# Mutating a minibinder against protein adenylyltransferase

The target is protein adenylyltransferase, possibly a single domain of it: MIQKTNLNEVESIMKKLKESMAILRDKYNVKNLEIFGSYVRGEQKMRSDLDILVEFTETIDLFKYIELENYMGEILGVKVDLVMKDTLKPRIKDRILNEAIPV

Starting minibinder: SEKAIIRALRKEKKELKKEIEELLKKVKDPKKKALFEQIYRKLEKHGVGELDIEGMSKDELLIYIEELKYDVDLYAGLRAIIEEEIANQ

Modelled complex:
């Protein structure tokens, strides 16, 4: 029961992200997005952050980075924790990269 | 030694965090202050914690050193950005 509800939520999130990619690329220099963490593992709770890996075509400033994170949260209807792929800590990098699902 | 390097990096990280907290009090623009606070809390969430290093192998210590260096660099960058904002007020 809980797993089926979580799958529908993940599918909705993926659809919204794919539909938004043109805006994300144009306004925020997004190159690639991936989902990871509890949502991918089907372990998310009602208040879980959605973990998203991002790569940029060009460096963006910190203000624009937070604006992007907030924008994604607004369009997805969940709190987003945006993580730059190149800042992943060595201890967890392989685990996260192995579970990440590209958008 | 690796343990001595770790202790030095932890101290530097702690000092940077204290400096950032004091600098945040000096930011006048409430929108920028809130944004800096969001970034600060994000660094805390994704930072490496204080691990028990007494039982770690040399390889584990070197990995921990690398993770601490990443944290220190991020906090130093945030401090610099806040300092620039304050200088322009």
């Amino acid at each position: 029961m809980i797993q089926k509800t979580n799958l529908n939520e993940v599918e909705s999130i993926m659809k919204k992200l794919k539909e938004s990619m043109a805006i994300l690329r144009d306004k925020y220099n997004v190159k690639n997005l991936e989902i990871f963490g509890s949502y991918v593992r089907g372990e998310q709770k009602m208040r879980s952050d959605l973990d998203i890996l991002v790569e940029f075509t060009e460096t963006i400033d910190l203000f624009k980075y937070i604006e992007l994170e907030n924008y994604m949260g607004e369009i997805l209807g969940v709190k987003v924790d945006l993580v730059m792929k190149d800042t992943l800590k060595p201890r967890i990098k392989d685990r996260i990269l192995n579970e990440a699902i590209p958008v | 030694s690796e343990k001595a390097i770790i202790r030095a990096l932890r101290k530097e990280k702690k000092e940077l965090k204290k400096e950032i907290e004091e600098l945040l009090k000096k930011v006048k623009d409430p929108k920028k202050k809130a944004l800096f606070e969001q970034i600060y809390r994000k660094l805390e969430k994704h930072g490496v914690g204080e691990l028990d290093i007494e039982g770690m192998s040399k390889d584990e210590l070197l990995i921990y050193i690398e993770e601490l260096k990443y944290d220190v660099d991020l906090y130093a960058g945030l401090r610099a950005i806040i300092e620039e904002e304050i200088a322009n007020q």

All structures and binding outcomes here are predictions, with no experimental measurements behind them.

## Step 1. Leucine 51 to phenylalanine

Binder Leu51 sits in a loop and grazes target Arg91. With phenylalanine, predicted affinity is essentially unchanged, so the starting design remains the current lead. The ring rests against Arg91, apparently adding little.

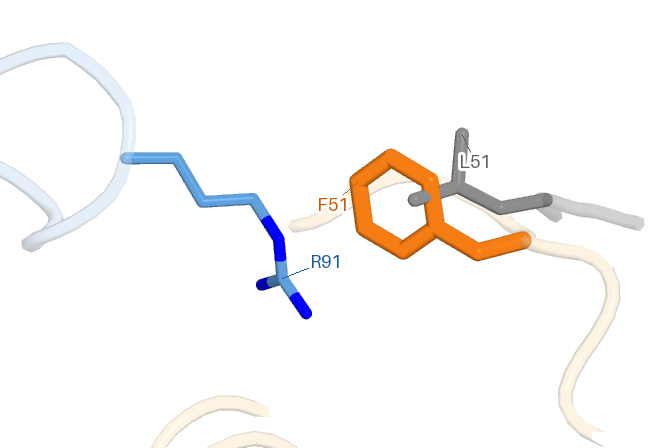
Leucine 51 (gray) to phenylalanine (orange), with target Arg91 (blue). The close-ups each come from a single predicted structure, whose polar contacts are dashed; a bond that most other predictions lack is treated as absent in the text.

## Step 2. Isoleucine 63 to aspartate

In binder helix 3, Ile63 brushes target Pro90 and Arg91. Aspartate is predicted to be neutral and is not kept. It makes no lasting target contact: a nearby opposite charge does not guarantee a salt bridge.

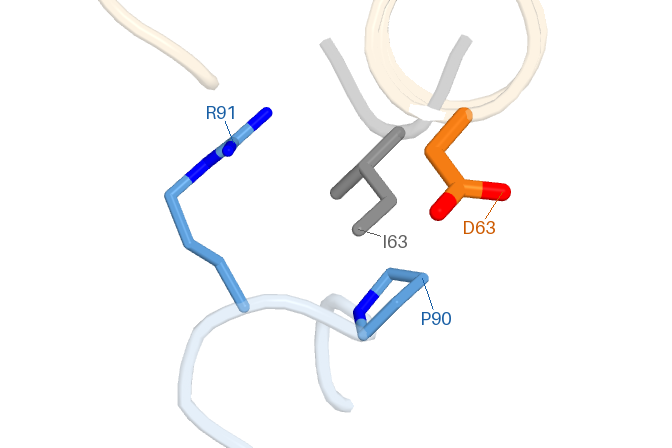
Isoleucine 63 to aspartate, with target Pro90 and Arg91.

## Step 3. Tyrosine 70 to methionine

Binder Tyr70, in helix 3, lies against target Lys89. The methionine variant is predicted to bind much more tightly and becomes the current lead. Met70 touches target Thr87 as well as Lys89, and the backbone of binder His46 gains a hydrogen bond to Lys89. A slim, flexible side chain may fit this surface better than a rigid ring, letting neighboring groups settle.

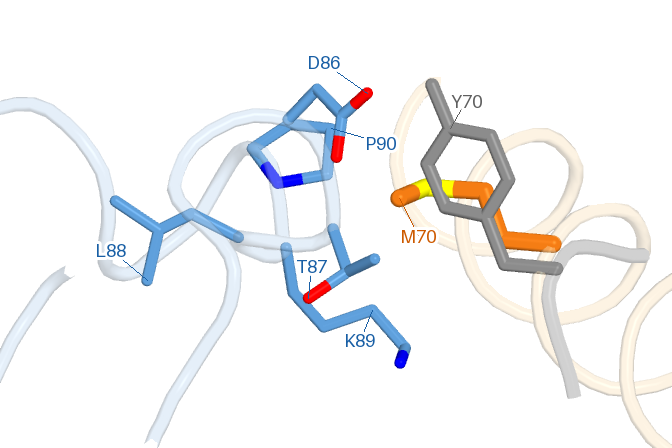
Tyrosine 70 to methionine, with target Asp86 through Pro90.

## Step 4. Methionine 56 to leucine

The binder's loop residue Met56 has only glancing contact with target Arg91. The calculation shows no real preference for leucine, and methionine stays. Leu56 has no persistent target partner, suggesting that the original contact matters little.

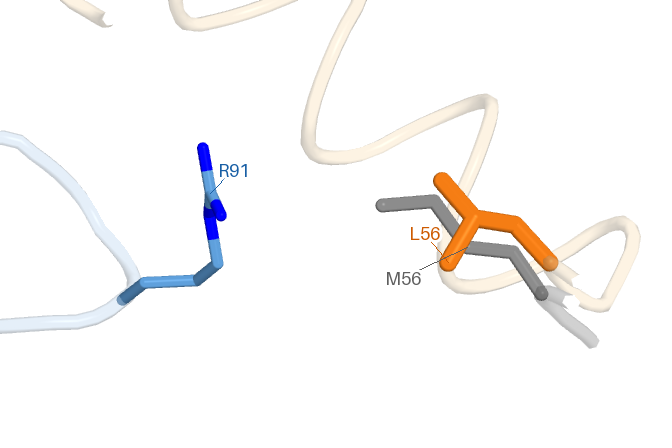
Methionine 56 to leucine, with target Arg91.

## Step 5. Aspartate 71 to tryptophan

Asp71, on binder helix 3, forms a salt bridge with target Lys89. Predicted affinity falls sharply with tryptophan, so aspartate is retained. The variant cannot be placed reliably on the target, leaving its contacts unknown. Lost charge, added bulk or both could be responsible.

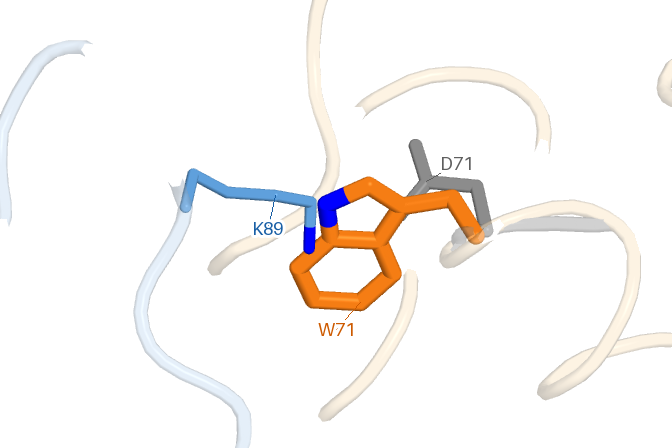
Aspartate 71 to tryptophan, overlaid on the current lead's pose, with target Lys89.

## Step 6. Glutamate 67 to valine

From helix 3, binder Glu67 nestles against target Lys89, Pro90 and Arg91, forming a salt bridge with Arg91 and a hydrogen bond to its backbone. Valine is strongly disfavored by the calculation and is dropped. No dependable binding arrangement emerges, plausibly because a short hydrocarbon can supply neither polar interaction.

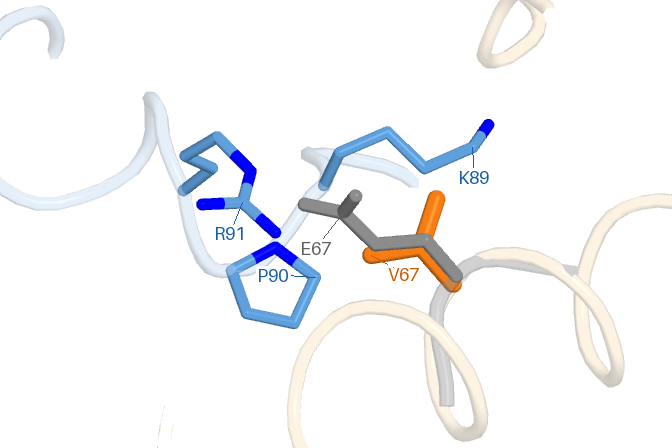
Glutamate 67 to valine, overlaid on the current lead's pose, with target Lys89, Pro90 and Arg91.

## Step 7. Glutamate 67 to glutamine

Glutamine keeps the approximate shape of binder Glu67, the partner of target Arg91, but is uncharged. This variant is predicted to bind far more weakly and is set aside. Its position on the target is uncertain. Since glutamine can still form hydrogen bonds, the carboxylate itself seems important.

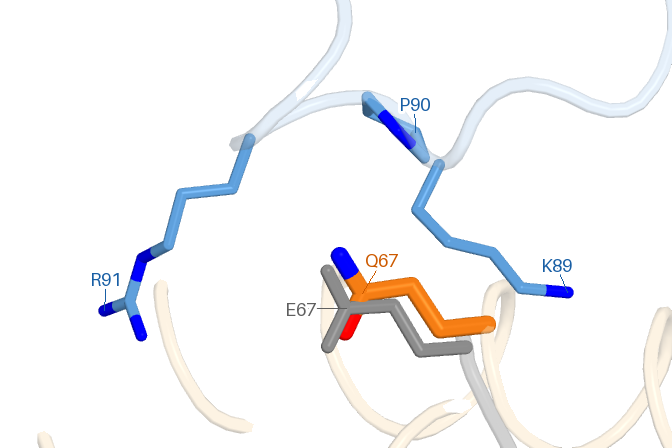
Glutamate 67 to glutamine, with target Lys89, Pro90 and Arg91.

## Step 8. Glutamate 67 to glycine

Glycine removes the binder side chain that lies along target Lys89 to Arg91. The mutation is predicted to be highly deleterious, and Glu67 stays. There is no trustworthy model of the complex. Besides giving up the side chain's interactions, glycine may loosen helix 3.

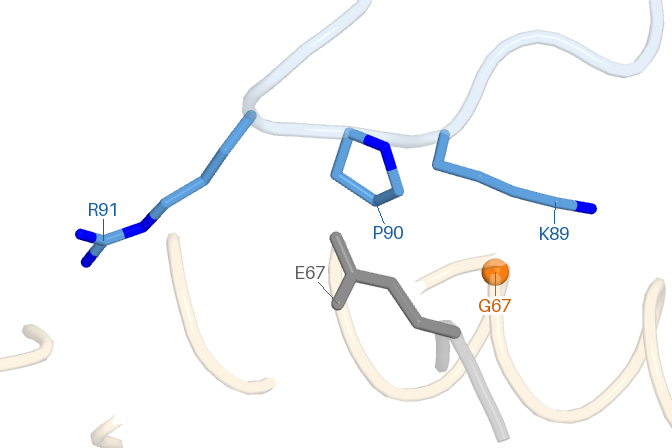
Glutamate 67 to glycine, with target Lys89, Pro90 and Arg91.

## Step 9. Glutamate 67 to isoleucine

Isoleucine offers more nonpolar surface than valine where binder Glu67 meets the target's Lys89 to Arg91 loop. Predicted affinity falls steeply, leaving the current lead in place. Again the binding geometry is unresolved. Hydrophobic bulk appears to be no substitute for an acid here.

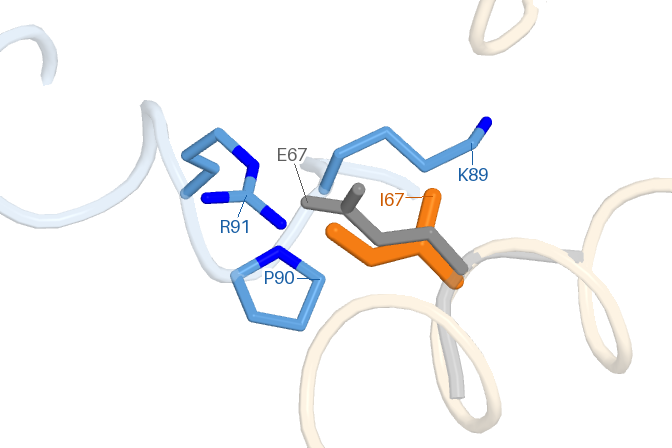
Glutamate 67 to isoleucine, overlaid on the current lead's pose, with target Lys89, Pro90 and Arg91.

## Step 10. Lysine 42 to glutamine

Binder Lys42, in helix 2, leans on target Tyr65, forms salt bridges with target Glu69 and Asp81, and hydrogen-bonds to the target backbone at Leu82. The calculation heavily disfavors glutamine, which is discarded. No reliable complex results. A shorter, neutral side chain probably cannot link these acidic groups as lysine does.

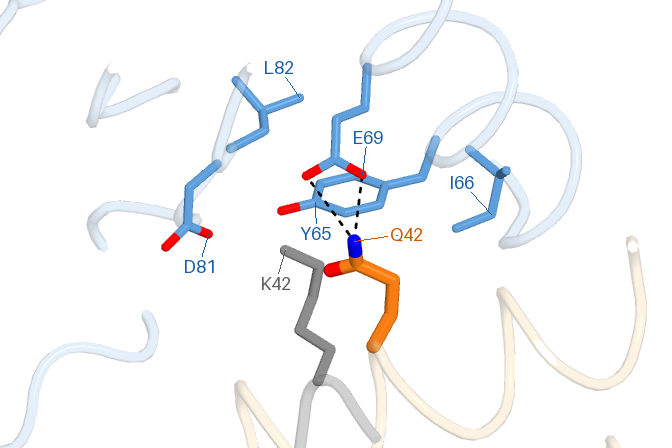
Lysine 42 to glutamine, with target Tyr65, Ile66, Glu69, Asp81 and Leu82.

## Step 11. Histidine 46 to arginine

His46, in binder helix 2, hydrogen-bonds to target Asp81 and, through its own backbone, to target Lys89. The arginine variant is predicted to bind more weakly, so histidine remains.

Arg46 keeps the backbone bond and, on the target, forms a salt bridge with Asp81, hydrogen-bonds to the Leu82 backbone and touches Val83. However, binder Lys42 loses its contacts with target Tyr65 and Leu82. Arginine may be displacing its neighbor, at a cost that outweighs its own gains.

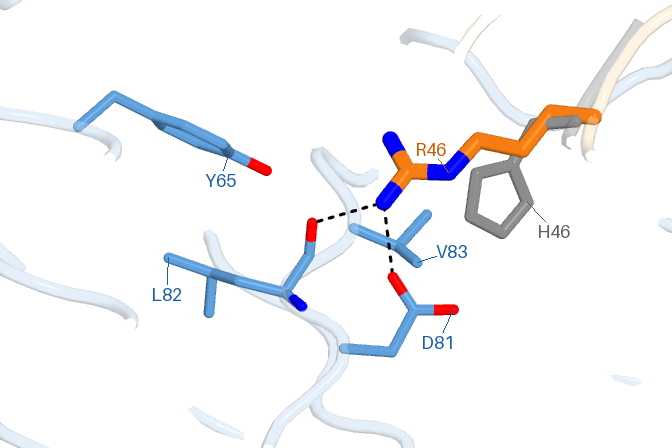
Histidine 46 to arginine, with target Tyr65, Asp81, Leu82 and Val83.

## Step 12. Aspartate 71 to tyrosine

Tyrosine puts a hydroxyl-bearing ring where binder Asp71 pairs with target Lys89. Much weaker binding is predicted, and the mutation is not kept. The binder's placement is uncertain. As with tryptophan, the lost salt bridge is a likely cause, though neither variant separates charge from size.

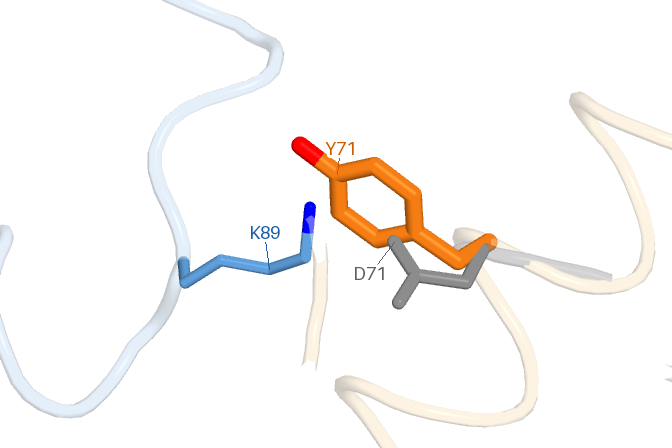
Aspartate 71 to tyrosine, overlaid on the current lead's pose, with target Lys89.

## Step 13. Isoleucine 39 to tyrosine

Binder Ile39, in helix 2, sits against Leu62 and Ile66 on a target helix. Predicted affinity rises with tyrosine, which joins Met70 in the current lead.

Tyr39 keeps those contacts and also reaches target Tyr65. Nearby, binder Phe36 now touches target Leu62, and binder Gln38 hydrogen-bonds to target Glu69. The larger ring probably covers this hydrophobic patch more fully.

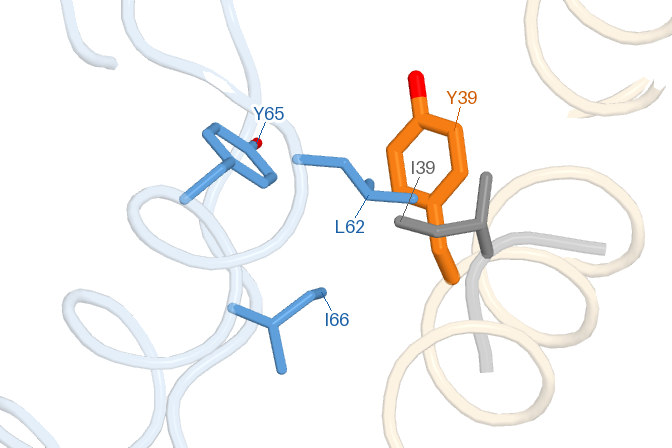
Isoleucine 39 to tyrosine, with target Leu62, Tyr65 and Ile66.

## Step 14. Leucine 35 to alanine

One turn earlier in helix 2, binder Leu35 contacts target Phe63 and Ile66. Alanine is favored by the calculation and is carried forward with Tyr39 and Met70. Ala35 touches the same residues, so the contacts alone do not explain the gain. Perhaps a smaller side chain eases crowding between the helices.

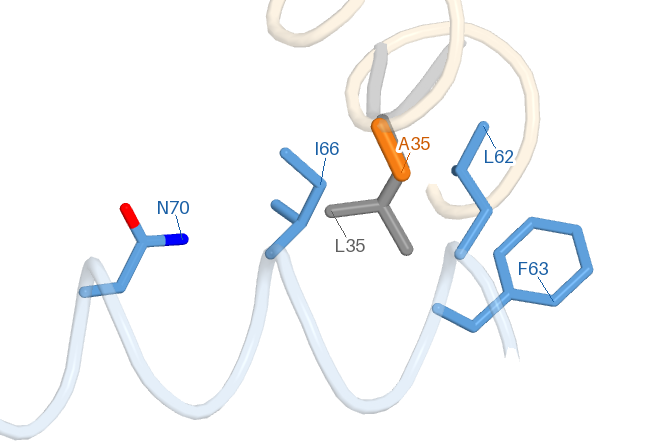
Leucine 35 to alanine, with target Leu62, Phe63, Ile66 and Asn70.

## Step 15. Leucine 51 to valine

Valine shortens binder Leu51, the loop residue that skims target Arg91. The mutation is predicted to be neutral and is not adopted. Val51 has no sustained target contact, while binder Ile63 comes to rest on Arg91. Together with step 1, this suggests a tolerant, peripheral position.

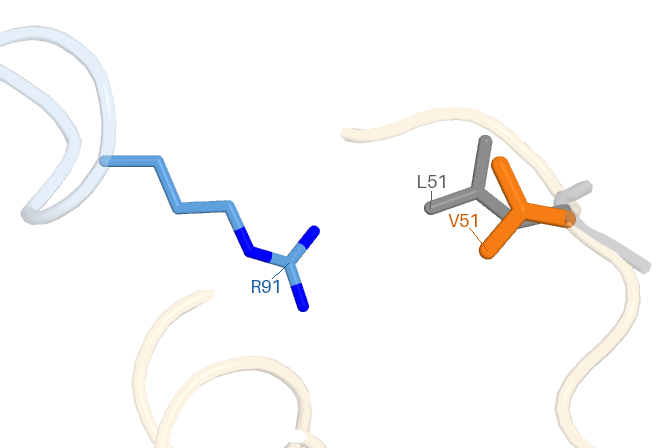
Leucine 51 to valine, with target Arg91.

## Step 16. Lysine 42 to glutamate

This mutation reverses the charge of binder Lys42, which bridges target Glu69 and Asp81. It is predicted to be severely deleterious, so lysine stays. No convincing bound structure emerges. Repulsion between acids may contribute, although the glutamine result suggests that losing lysine is already costly.

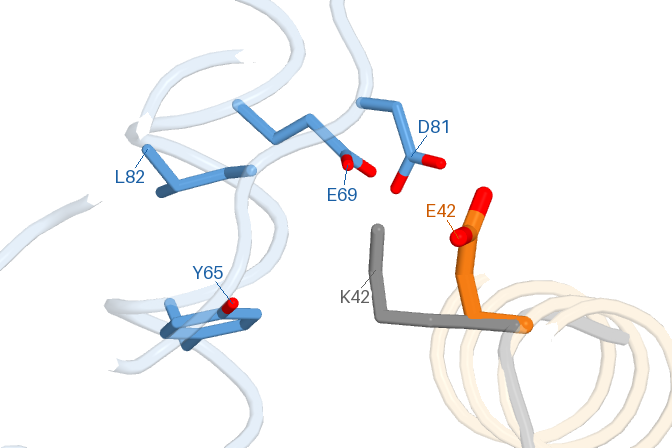
Lysine 42 to glutamate, overlaid on the current lead's pose, with target Tyr65, Glu69, Asp81 and Leu82.

## Step 17. Glutamate 66 to lysine

Binder Glu66, in helix 3, rests on target Pro90. Predicted affinity holds about steady with lysine, and the current lead is unchanged. Lys66 also meets Pro90, so this contact seems indifferent to charge.

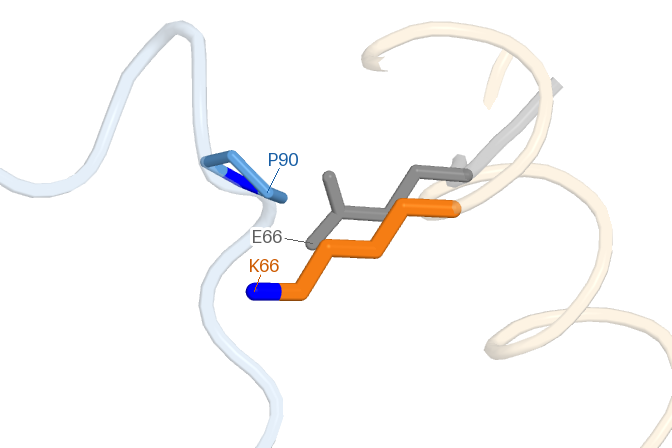
Glutamate 66 to lysine, with target Pro90.

## Step 18. Tyrosine 40 to phenylalanine

Tyr40 lies in binder helix 2 without consistently touching the target. The calculation rates phenylalanine about equally, and tyrosine is retained. Phe40 also lacks a target partner, which probably explains why removing the hydroxyl matters little.

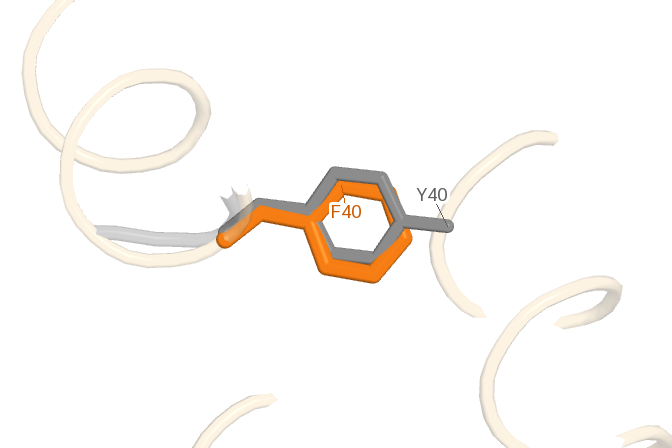
Tyrosine 40 to phenylalanine, with no target residue near enough to draw.

## Step 19. Glutamate 66 to isoleucine

Isoleucine places a branched hydrocarbon where binder Glu66 meets target Pro90. Predicted binding hardly changes, so glutamate stays. The new side chain only brushes Pro90, suggesting, as lysine does, that this position contributes little.

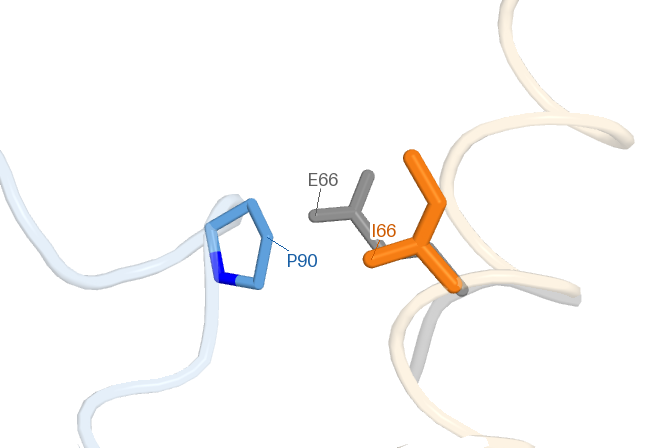
Glutamate 66 to isoleucine, with target Pro90.

## The final design and what the target wants

The best design overall comes from step 14. It combines tyrosine 70 to methionine, isoleucine 39 to tyrosine and leucine 35 to alanine. Its interface is modelled confidently, and it is predicted to bind far more tightly than the starting design.

Final sequence: SEKAIIRALRKEKKELKKEIEELLKKVKDPKKKAAFEQYYRKLEKHGVGELDIEGMSKDELLIYIEELKMDVDLYAGLRAIIEEEIANQ

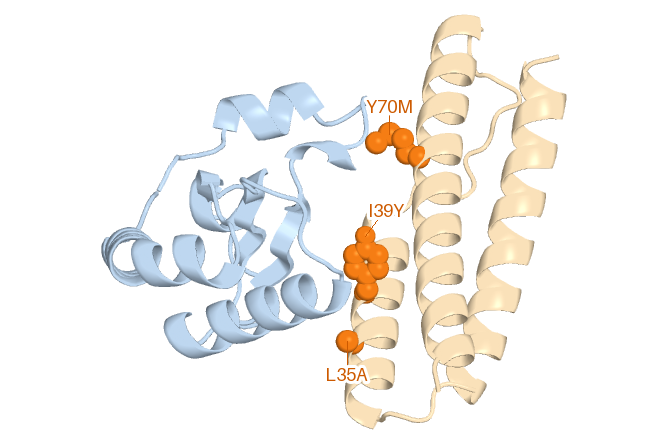
The final complex, with the target pale blue, the binder pale orange and side chains that differ from the start as orange spheres.

Against the target's hydrophobic helix face (Leu62, Phe63, Tyr65 and Ile66), the predictions favor a mix of sizes on the binder: aromatic tyrosine at 39 and small alanine at 35, alongside Phe36.

Facing target Glu69 and Asp81, they favor positively charged lysine at binder position 42, with histidine at 46. Binder Lys45 also forms modelled salt bridges with target Asp49 and Asp81, though no mutation tests its contribution.

Along target Thr87 to Arg91, they favor flexible methionine at binder position 70 and acids on either side: Glu67 for target Arg91, and Asp71 for target Lys89.

The mutations tried at binder positions 40, 51, 56, 63 and 66 make little predicted difference. The changes to avoid, according to the calculation, are a long arginine at 46 and, above all, replacements that remove the complementary charges at 42, 67 or 71.